# A helical minibinder against a cyanobacterial DUF3368 domain

The binder covers a surface of a DUF3368 domain-containing protein from Cyanophyceae where exposed nonpolar side chains on helices lie beside loops with accessible backbone groups. The effects on binding described here, like the structures, are computed and have not been measured.

Target sequence: MLIVFNSSPLIFLARLGFLNTFVDSANEFYLPTFVAEEISAKSDKASQSVQGLIDSGKITPKAIKLTFLANSLNARLGLGESEAIALGIELPCDYIILDDNAARKEAVRLGLQVKGTLAVIKKLQADGKITIDSLEQLYQQLVAINFRVKRSLFDSIFEDT

Starting binder, 63 residues: DFEDFLESLSGRSRRRFRRLAKSMLFALRDNIADEVFEELRELFADDENVDDFERLLRYVKSL

The two are predicted to dock like this:
Amino acid sequence: MLIVFNSSPLIFLARLGFLNTFVDSANEFYLPTFVAEEISAKSDKASQSVQGLIDSGKITPKAIKLTFLANSLNARLGLGESEAIALGIELPCDYIILDDNAARKEAVRLGLQVKGTLAVIKKLQADGKITIDSLEQLYQQLVAINFRVKRSLFDSIFEDT
Amino acid sequence: DFEDFLESLSGRSRRRFRRLAKSMLFALRDNIADEVFEELRELFADDENVDDFERLLRYVKSL
């Protein structure tokens, strides 16, 4: 599958220790060159881990062609999200990873399949690639890394497991 | 017609055409159609499928 990242899901998956496992697959992973530049400007451990995956070719930066579309989206969304949506249309991607509600809604309106960080984690658990010993511990990890999610949404995502 | 054409494509190409159609509709609603259509035309020129761009454009105009 072809999968497009925005920056924040990459950073959160890296902070949780799930990113390497997720990208170690037969899938192709892309991000906009703007998103890659944002990550390269940061010096924290999670950003350095993402940069290592870019440098090794596990995640591929790609320049967008639909720049006027991305600029129009940027009126309401972050630039990284706008470029990720444009890239997902061009490829086309199988799905895009976005957490921001406005970005997710716009991506769906434009015909993209959208997954959030939590949906990626649930997929890894369902595929047996990670083990979640305690949902309470996972929720506390999310709080500790400043991943903001309402407890009711978290519960609804993992309730079907 | 256009739906029959789409069904003749691979799943990846079919998804691409549907998403590009939605991008054209978005551009029409935001009054940026000329610029987005030019970008989309360039995208099809890179794929050497100018006729496919014209099919997509006719479809969108028929909605």

Helix 2 of the binder runs from the target's Pro92 loop, past Leu110 and Gly111, to a patch around Leu69 and Leu73. Helix 3 follows the target from Lys65 to Leu69. Each variant is made from and compared with the baseline, the best design so far, which is initially the starting binder.

## The Pro92 loop and the Leu110 surface

R12Q replaces a helix 2 arginine that rests against the target's Pro92. Predicted affinity decreases. The variant cannot be placed reliably on the target, so its contacts are unknown, but the shorter, neutral glutamine may lack the reach or charge useful beside a loop that carries Asp94.

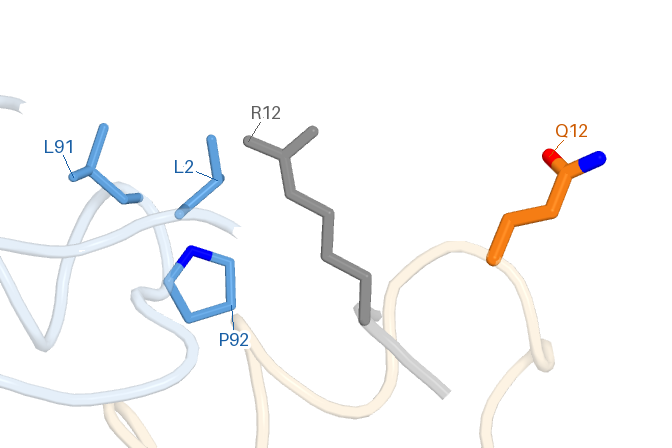
R12Q is overlaid on the baseline pose near target Leu91 and Pro92, with the old side chain in gray, the new one in orange and target residues in blue. These views use one predicted model apiece and draw its polar contacts as dashes; only those that persist from model to model count as bonds in the text.

K22L+F26Y alters two helix 2 residues: Lys22 lies against target Leu110 and Gly111, and Phe26 against Leu69, Ser72, Leu73 and Leu110. The result is a large predicted loss. No dependable pose emerges. Burying a tyrosine hydroxyl among leucines could be costly, although this pair does not separate the two replacements.

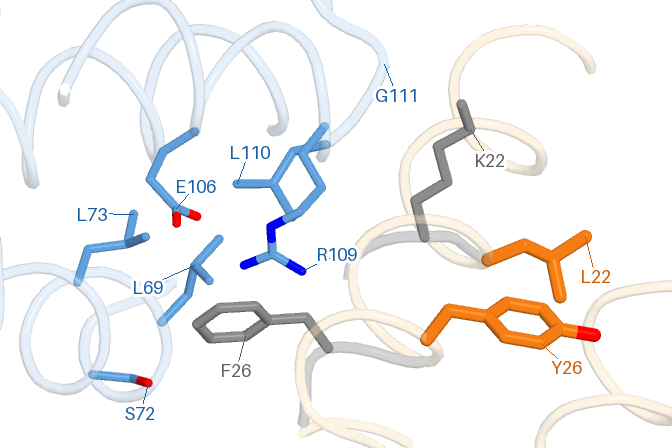
K22L+F26Y is shown with target Leu69, Ser72, Leu73, Leu110 and Gly111.

R19K exchanges one basic residue for another. The binder's Arg19 touches target Pro92, Gly111 and Leu112 and hydrogen bonds to the backbone of Cys93 and Gly111. Predicted binding is weaker, and the position of the binder becomes uncertain. Charge alone appears insufficient: a guanidinium group can bridge separate backbone carbonyls more readily than the single amino group of lysine.

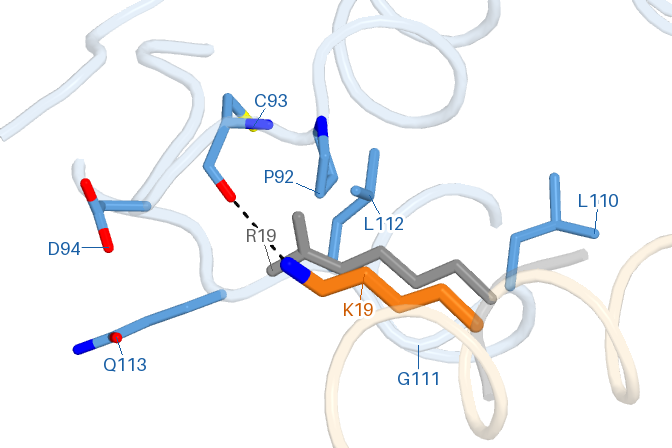
R19K appears among target Pro92, Cys93, Gly111 and Leu112.

R12E+K22Y reverses the charge of the residue on target Pro92 and puts an aromatic ring in place of the lysine on Leu110 and Gly111. This gives a predicted loss, without a trustworthy model of the complex. Glutamate might be repelled by target Asp94, consistent with the earlier cost of removing Arg12, but the tyrosine's share is unresolved here.

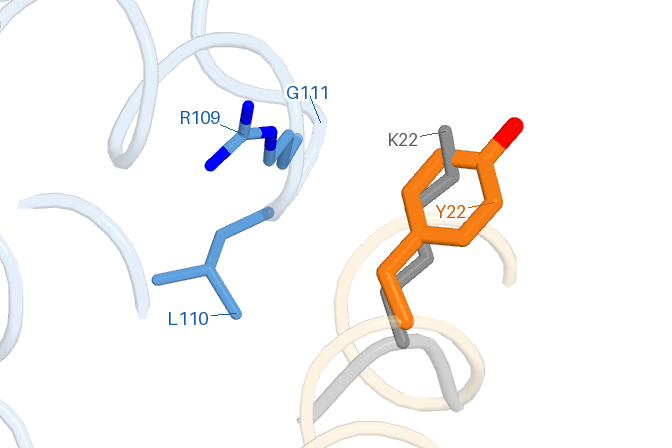
K22Y is shown beside target Arg109, Leu110 and Gly111.

## The Lys65 to Leu69 stretch and its neighbours

S23W+L40V enlarges binder Ser23, which only grazes target Leu69, Ile89 and Leu110, and shortens Leu40, which contacts Leu66. Predicted affinity falls. The binding arrangement is unresolved; tryptophan may crowd the interface, valine may fall short of Leu66, or both.

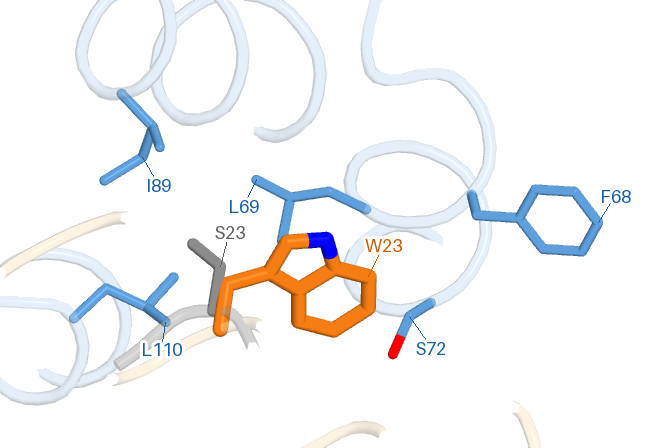
S23W is drawn with target Leu69, Ile89 and Leu110.

In E35K+L43D, both replacements are on helix 3, where Glu35 leans on target Phe68 and Leu43 on Lys65. Predicted binding is much weaker, and no convincing pose is found. Aspartate might seem a natural partner for Lys65, but it gives up the nonpolar surface that leucine offers to the lysine's carbon chain. The charge reversal at position 35 may also contribute.

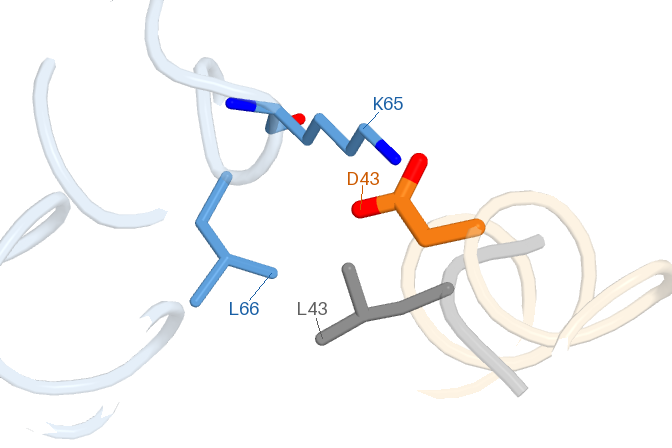
L43D is superimposed on the baseline pose next to target Lys65 and Leu66.

L43I moves the branch point of the binder side chain that contacts target Lys65. There is a predicted gain, and the variant becomes the baseline. Ile43 touches Leu66 as well as Lys65, suggesting that its shape fits this nonpolar surface better. The gain comes even though binder Arg15 loses its salt bridge to target Asp94 and Glu39 no longer presses against Thr67.

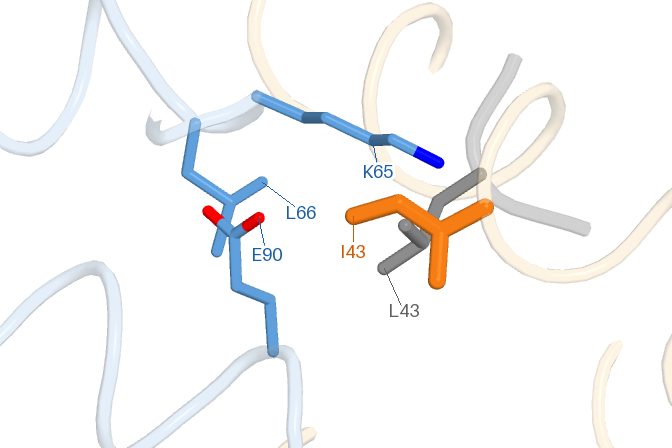
L43I is shown with target Lys65, Leu66 and Glu90.

S23A+I43K removes the hydroxyl from the serine near target Ile89 and replaces the isoleucine on Lys65 and Leu66. Predicted affinity drops sharply. Although the complex cannot be modelled with confidence, one plausible cause is the positive charge introduced beside Lys65 in place of a compact hydrophobic group. The alanine's effect is not isolated.

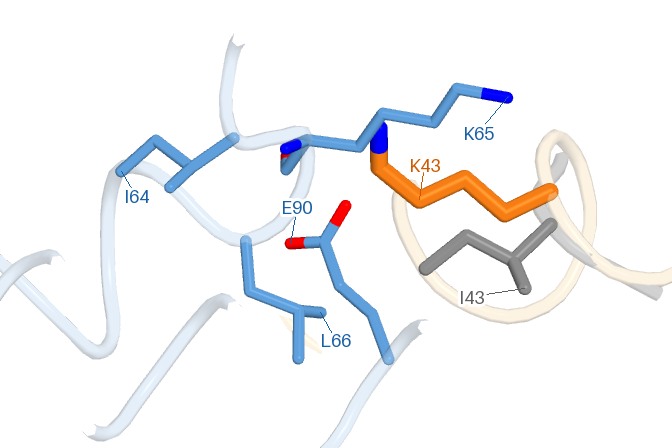
I43K is laid onto the baseline pose near target Lys65, Leu66 and Glu90.

L20K+E35D puts a charge at binder Leu20, which brushes target Ile89, and shortens the glutamate lying on Phe68. A large predicted loss follows, with no reliable placement. Leu20 may help hold the binder's own helices together, or aspartate may offer too little surface to Phe68; the starting contacts cannot decide between these explanations.

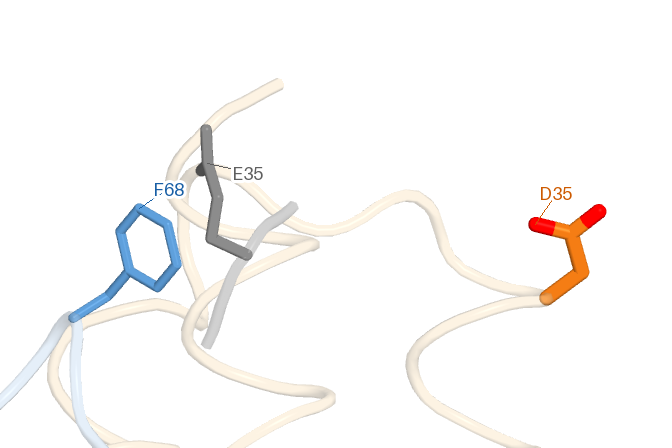
E35D is overlaid on the baseline pose beside target Phe68.

F26Y+L40F adds a hydroxyl to the ring in the target's leucine patch and enlarges the residue on Leu66. Predicted binding is far weaker, and the pose is again uncertain. Both variants containing Tyr26 fare poorly, which suggests that the patch disfavors a polar ring tip, though each has a second replacement and Phe40 could cause crowding.

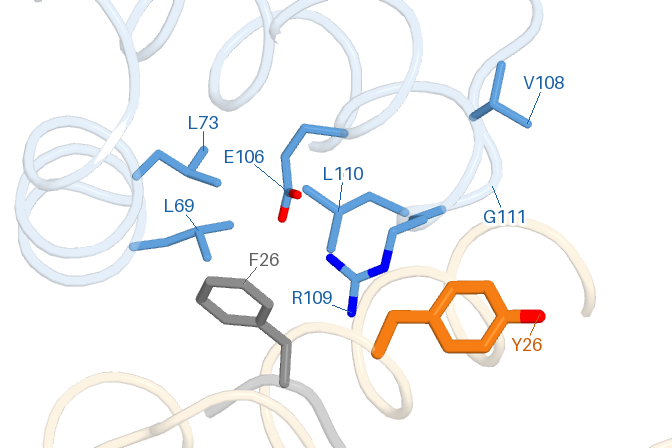
F26Y is shown with target Leu69, Leu73, Arg109 and Leu110.

S23A+E39P combines the alanine near target Ile89 with a proline in helix 3. The outgoing Glu39 contacts Leu66 and Phe68 and hydrogen bonds to the Thr67 side chain and the backbone of Thr67 and Phe68. Predicted affinity increases, and both replacements enter the baseline.

Ala23 now sits against Ile89, while Pro39 touches Lys65 and forms none of the glutamate's hydrogen bonds. Elsewhere, binder Arg16 gains a hydrogen bond to the Glu90 backbone, Ile32 meets Phe68, and Ile43 loses Leu66. Proline usually strains a helix, so the gain may reflect a small repositioning or the alanine's nonpolar contact; neither replacement can be credited alone. The result also points toward Lys43 as the liability in S23A+I43K.

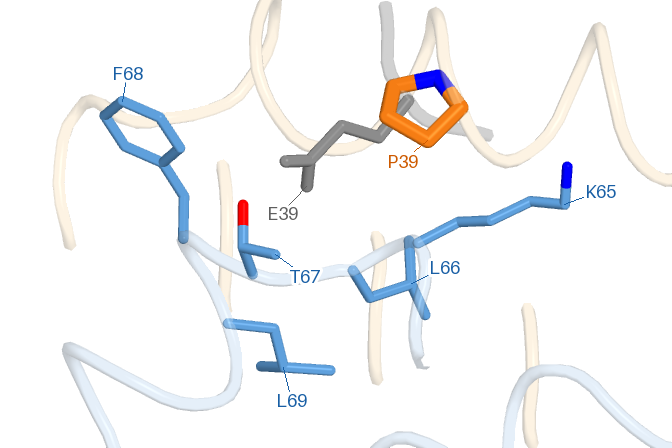
E39P is shown along the target stretch from Lys65 to Leu69.

D30K+P39Q replaces binder Asp30, which hydrogen bonds to target Ser72, and the proline touching Lys65. Predicted binding is stronger, making this pair part of the baseline. Lys30 hardly reaches Ser72, but Gln39 lies against Leu66 and hydrogen bonds to the Thr67 side chain and the backbone of Lys65, Thr67 and Phe68. Binder Ile43 regains Leu66 and Arg19 settles against Cys93, while Ile32 moves off Phe68. An amide both donates and accepts hydrogen bonds, which plausibly suits this exposed backbone, although a contribution from Lys30 cannot be excluded.

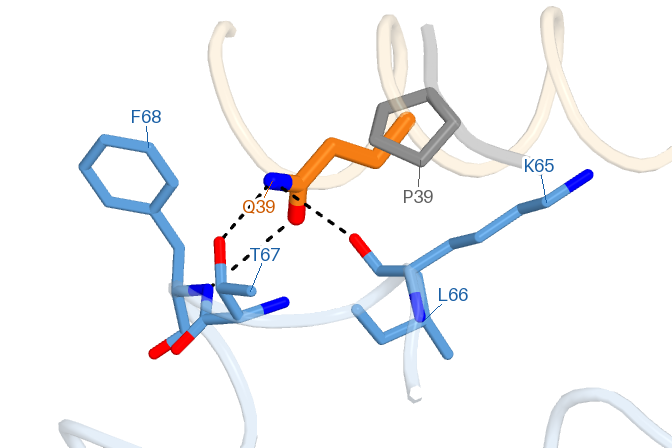
P39Q is drawn with target Lys65, Leu66, Thr67 and Phe68.

## The periphery and the helix 2 face

D1S changes the binder's first residue, which has no persistent contact with the target. Predicted affinity is essentially unchanged, and the baseline is retained. Serine also stays clear of the target, as might be expected of a remote chain end.

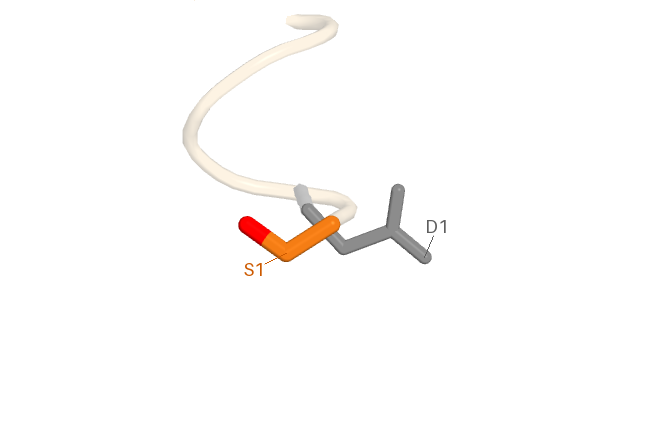
D1S is shown with no target residue near enough to be drawn.

E35Q+E48D neutralizes the glutamate on target Phe68 and shortens a binder loop residue that lies off the interface. Predicted binding stays about the same, so neither is kept. Gln35 preserves the Phe68 contact, and Asp48 makes no lasting contact. Position 35 therefore seems not to need a negative charge, provided the side chain has a suitable shape.

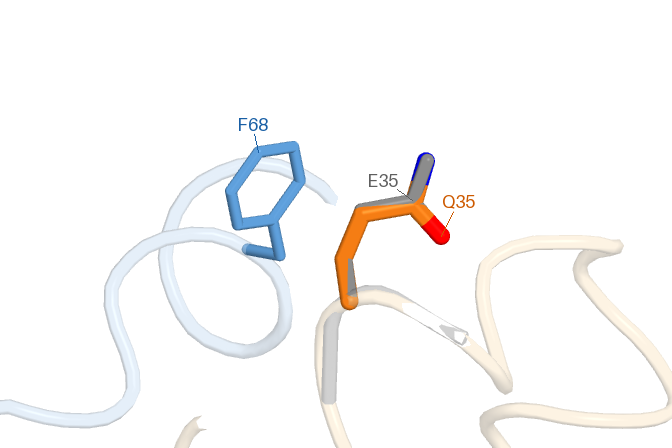
E35Q appears beside target Phe68.

F26S removes the ring that covers target Leu69, Ser72, Leu73 and Leu110. The outcome is a predicted loss. Ser26 only skims Arg109 and Leu110, and a new hydrogen bond from binder Lys30 to Ser72 does not compensate. This single replacement supports the inference that the leucine patch needs a substantial nonpolar partner.

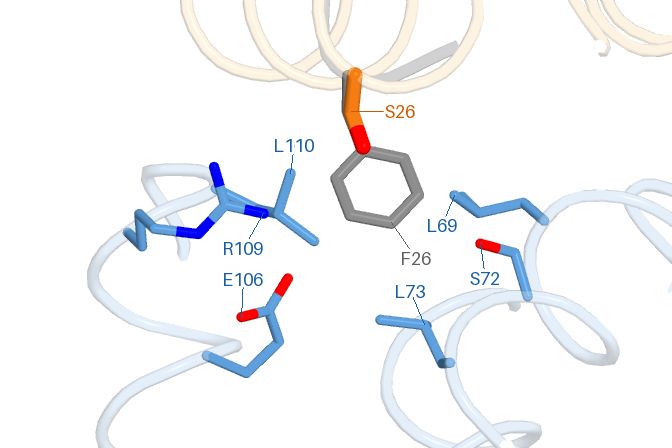
F26S is shown with target Leu69, Ser72, Leu73, Arg109 and Leu110.

K22Y, now on its own, replaces the lysine lying across target Leu110 and Gly111. Predicted affinity holds about level, and the baseline keeps lysine. Tyrosine touches the same residues, so its ring apparently substitutes for the lysine's carbon chain. Although the baseline has since changed, this implicates Glu12 in the earlier R12E+K22Y result.

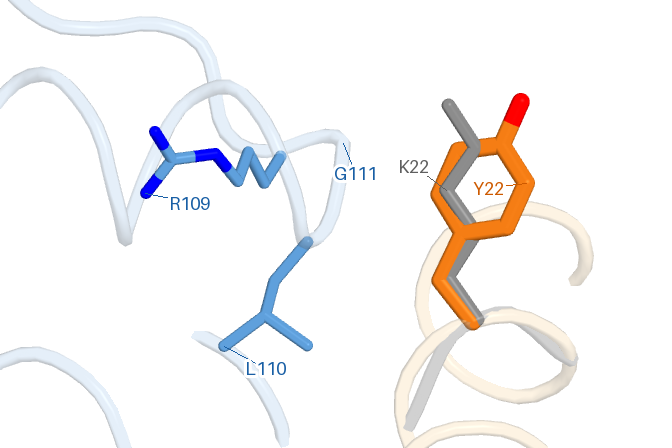
K22Y is drawn against target Arg109, Leu110 and Gly111.

R19N+I43T puts a smaller polar residue on each contacting helix. In the baseline, Arg19 hydrogen bonds to the target backbone at Cys93 and Gly111 and touches both residues and Leu112, while Ile43 contacts Lys65, Leu66 and Glu90. Predicted affinity decreases greatly. Asn19 retains only a contact with Gly111 and Thr43 only one with Lys65, though binder Ala23 fits against Ile89. Lost reach at one site and lost nonpolar surface at the other probably both matter, in unknown proportions.

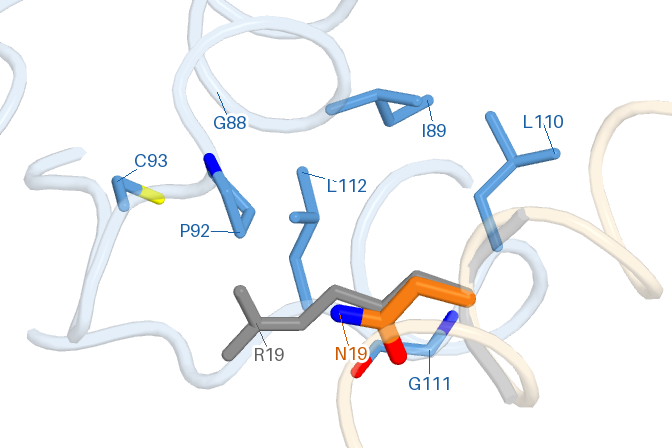
R19N is shown among target Pro92, Cys93, Gly111 and Leu112.

I32V trims a helix 3 residue in marginal contact with target Phe68, Leu69 and Ser72. There is no clear predicted change, and it is not adopted. Val32 just grazes Ser72; binder Lys30 gains contact with Ser72 and Val36 with Leu69, while Arg19 loses its close fit against Cys93. These small adjustments may offset one another.

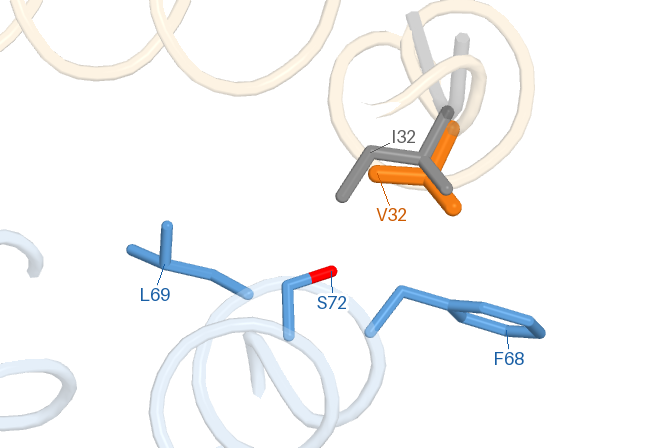
I32V appears near target Phe68, Leu69 and Ser72.

R15T+K22L replaces an arginine now only loosely associated with target Asp94, along with the lysine on Leu110 and Gly111. Predicted binding is comparable to that of the baseline, which stands. Thr15 has no steady target contact, and Leu22 keeps Leu110. Binder Ala23 meets Ile89, while Arg16 loses its hydrogen bond to Glu90 and Arg19 its close fit against Cys93. The apparent tolerance of Leu22 makes Tyr26 the likelier problem in K22L+F26Y.

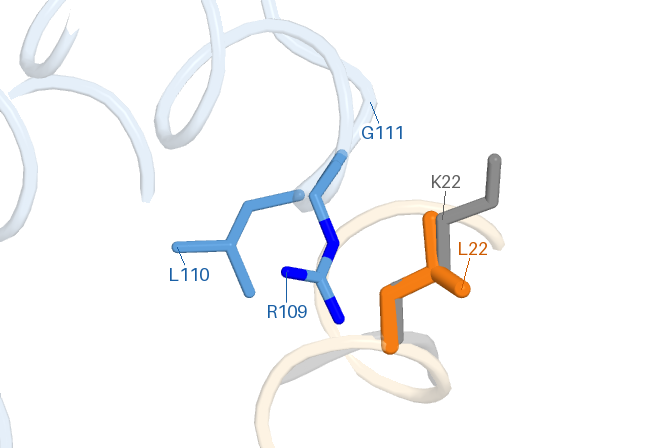
K22L is shown beside target Arg109, Leu110 and Gly111.

## The interface as a whole

The best design carries S23A+D30K+E39Q+L43I relative to the start, with Gln39 reached by way of proline. Its predicted binding is much stronger than that of the starting binder, and its interface is modelled with confidence.

Final binder: DFEDFLESLSGRSRRRFRRLAKAMLFALRKNIADEVFEQLREIFADDENVDDFERLLRYVKSL

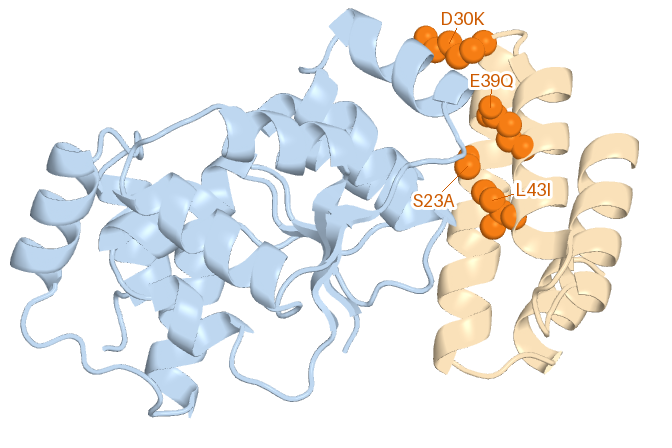
The final complex shows the target in pale blue and the binder in pale orange, with side chains that differ from the start as orange spheres.

On helix 2, the predictions favor arginine at position 19 to bridge the target backbone at Cys93 and Gly111, and at position 12, where it forms a salt bridge with Asp94 in the final model. They favor phenylalanine at position 26 over the target's leucine patch. Arg16, never varied, contacts Pro92 and the Glu90 backbone. Position 22 accepts lysine, tyrosine or leucine against Leu110, and a small residue appears suitable at position 23.

On helix 3, the favored design places glutamine at position 39 against the target backbone at Lys65, Thr67 and Phe68, and isoleucine at position 43 against Lys65, Leu66 and Glu90. Leu40 covers Leu66, while Val36 and either glutamate or glutamine at position 35 meet Phe68.

The predictions argue against replacing Arg12 or Arg19 and against a small polar residue at position 26. On the less direct evidence of paired replacements, they also disfavor tyrosine at 26, charged or polar residues at 43, tryptophan at 23, lysine at 20, lysine or aspartate at 35, and a change of size at 40.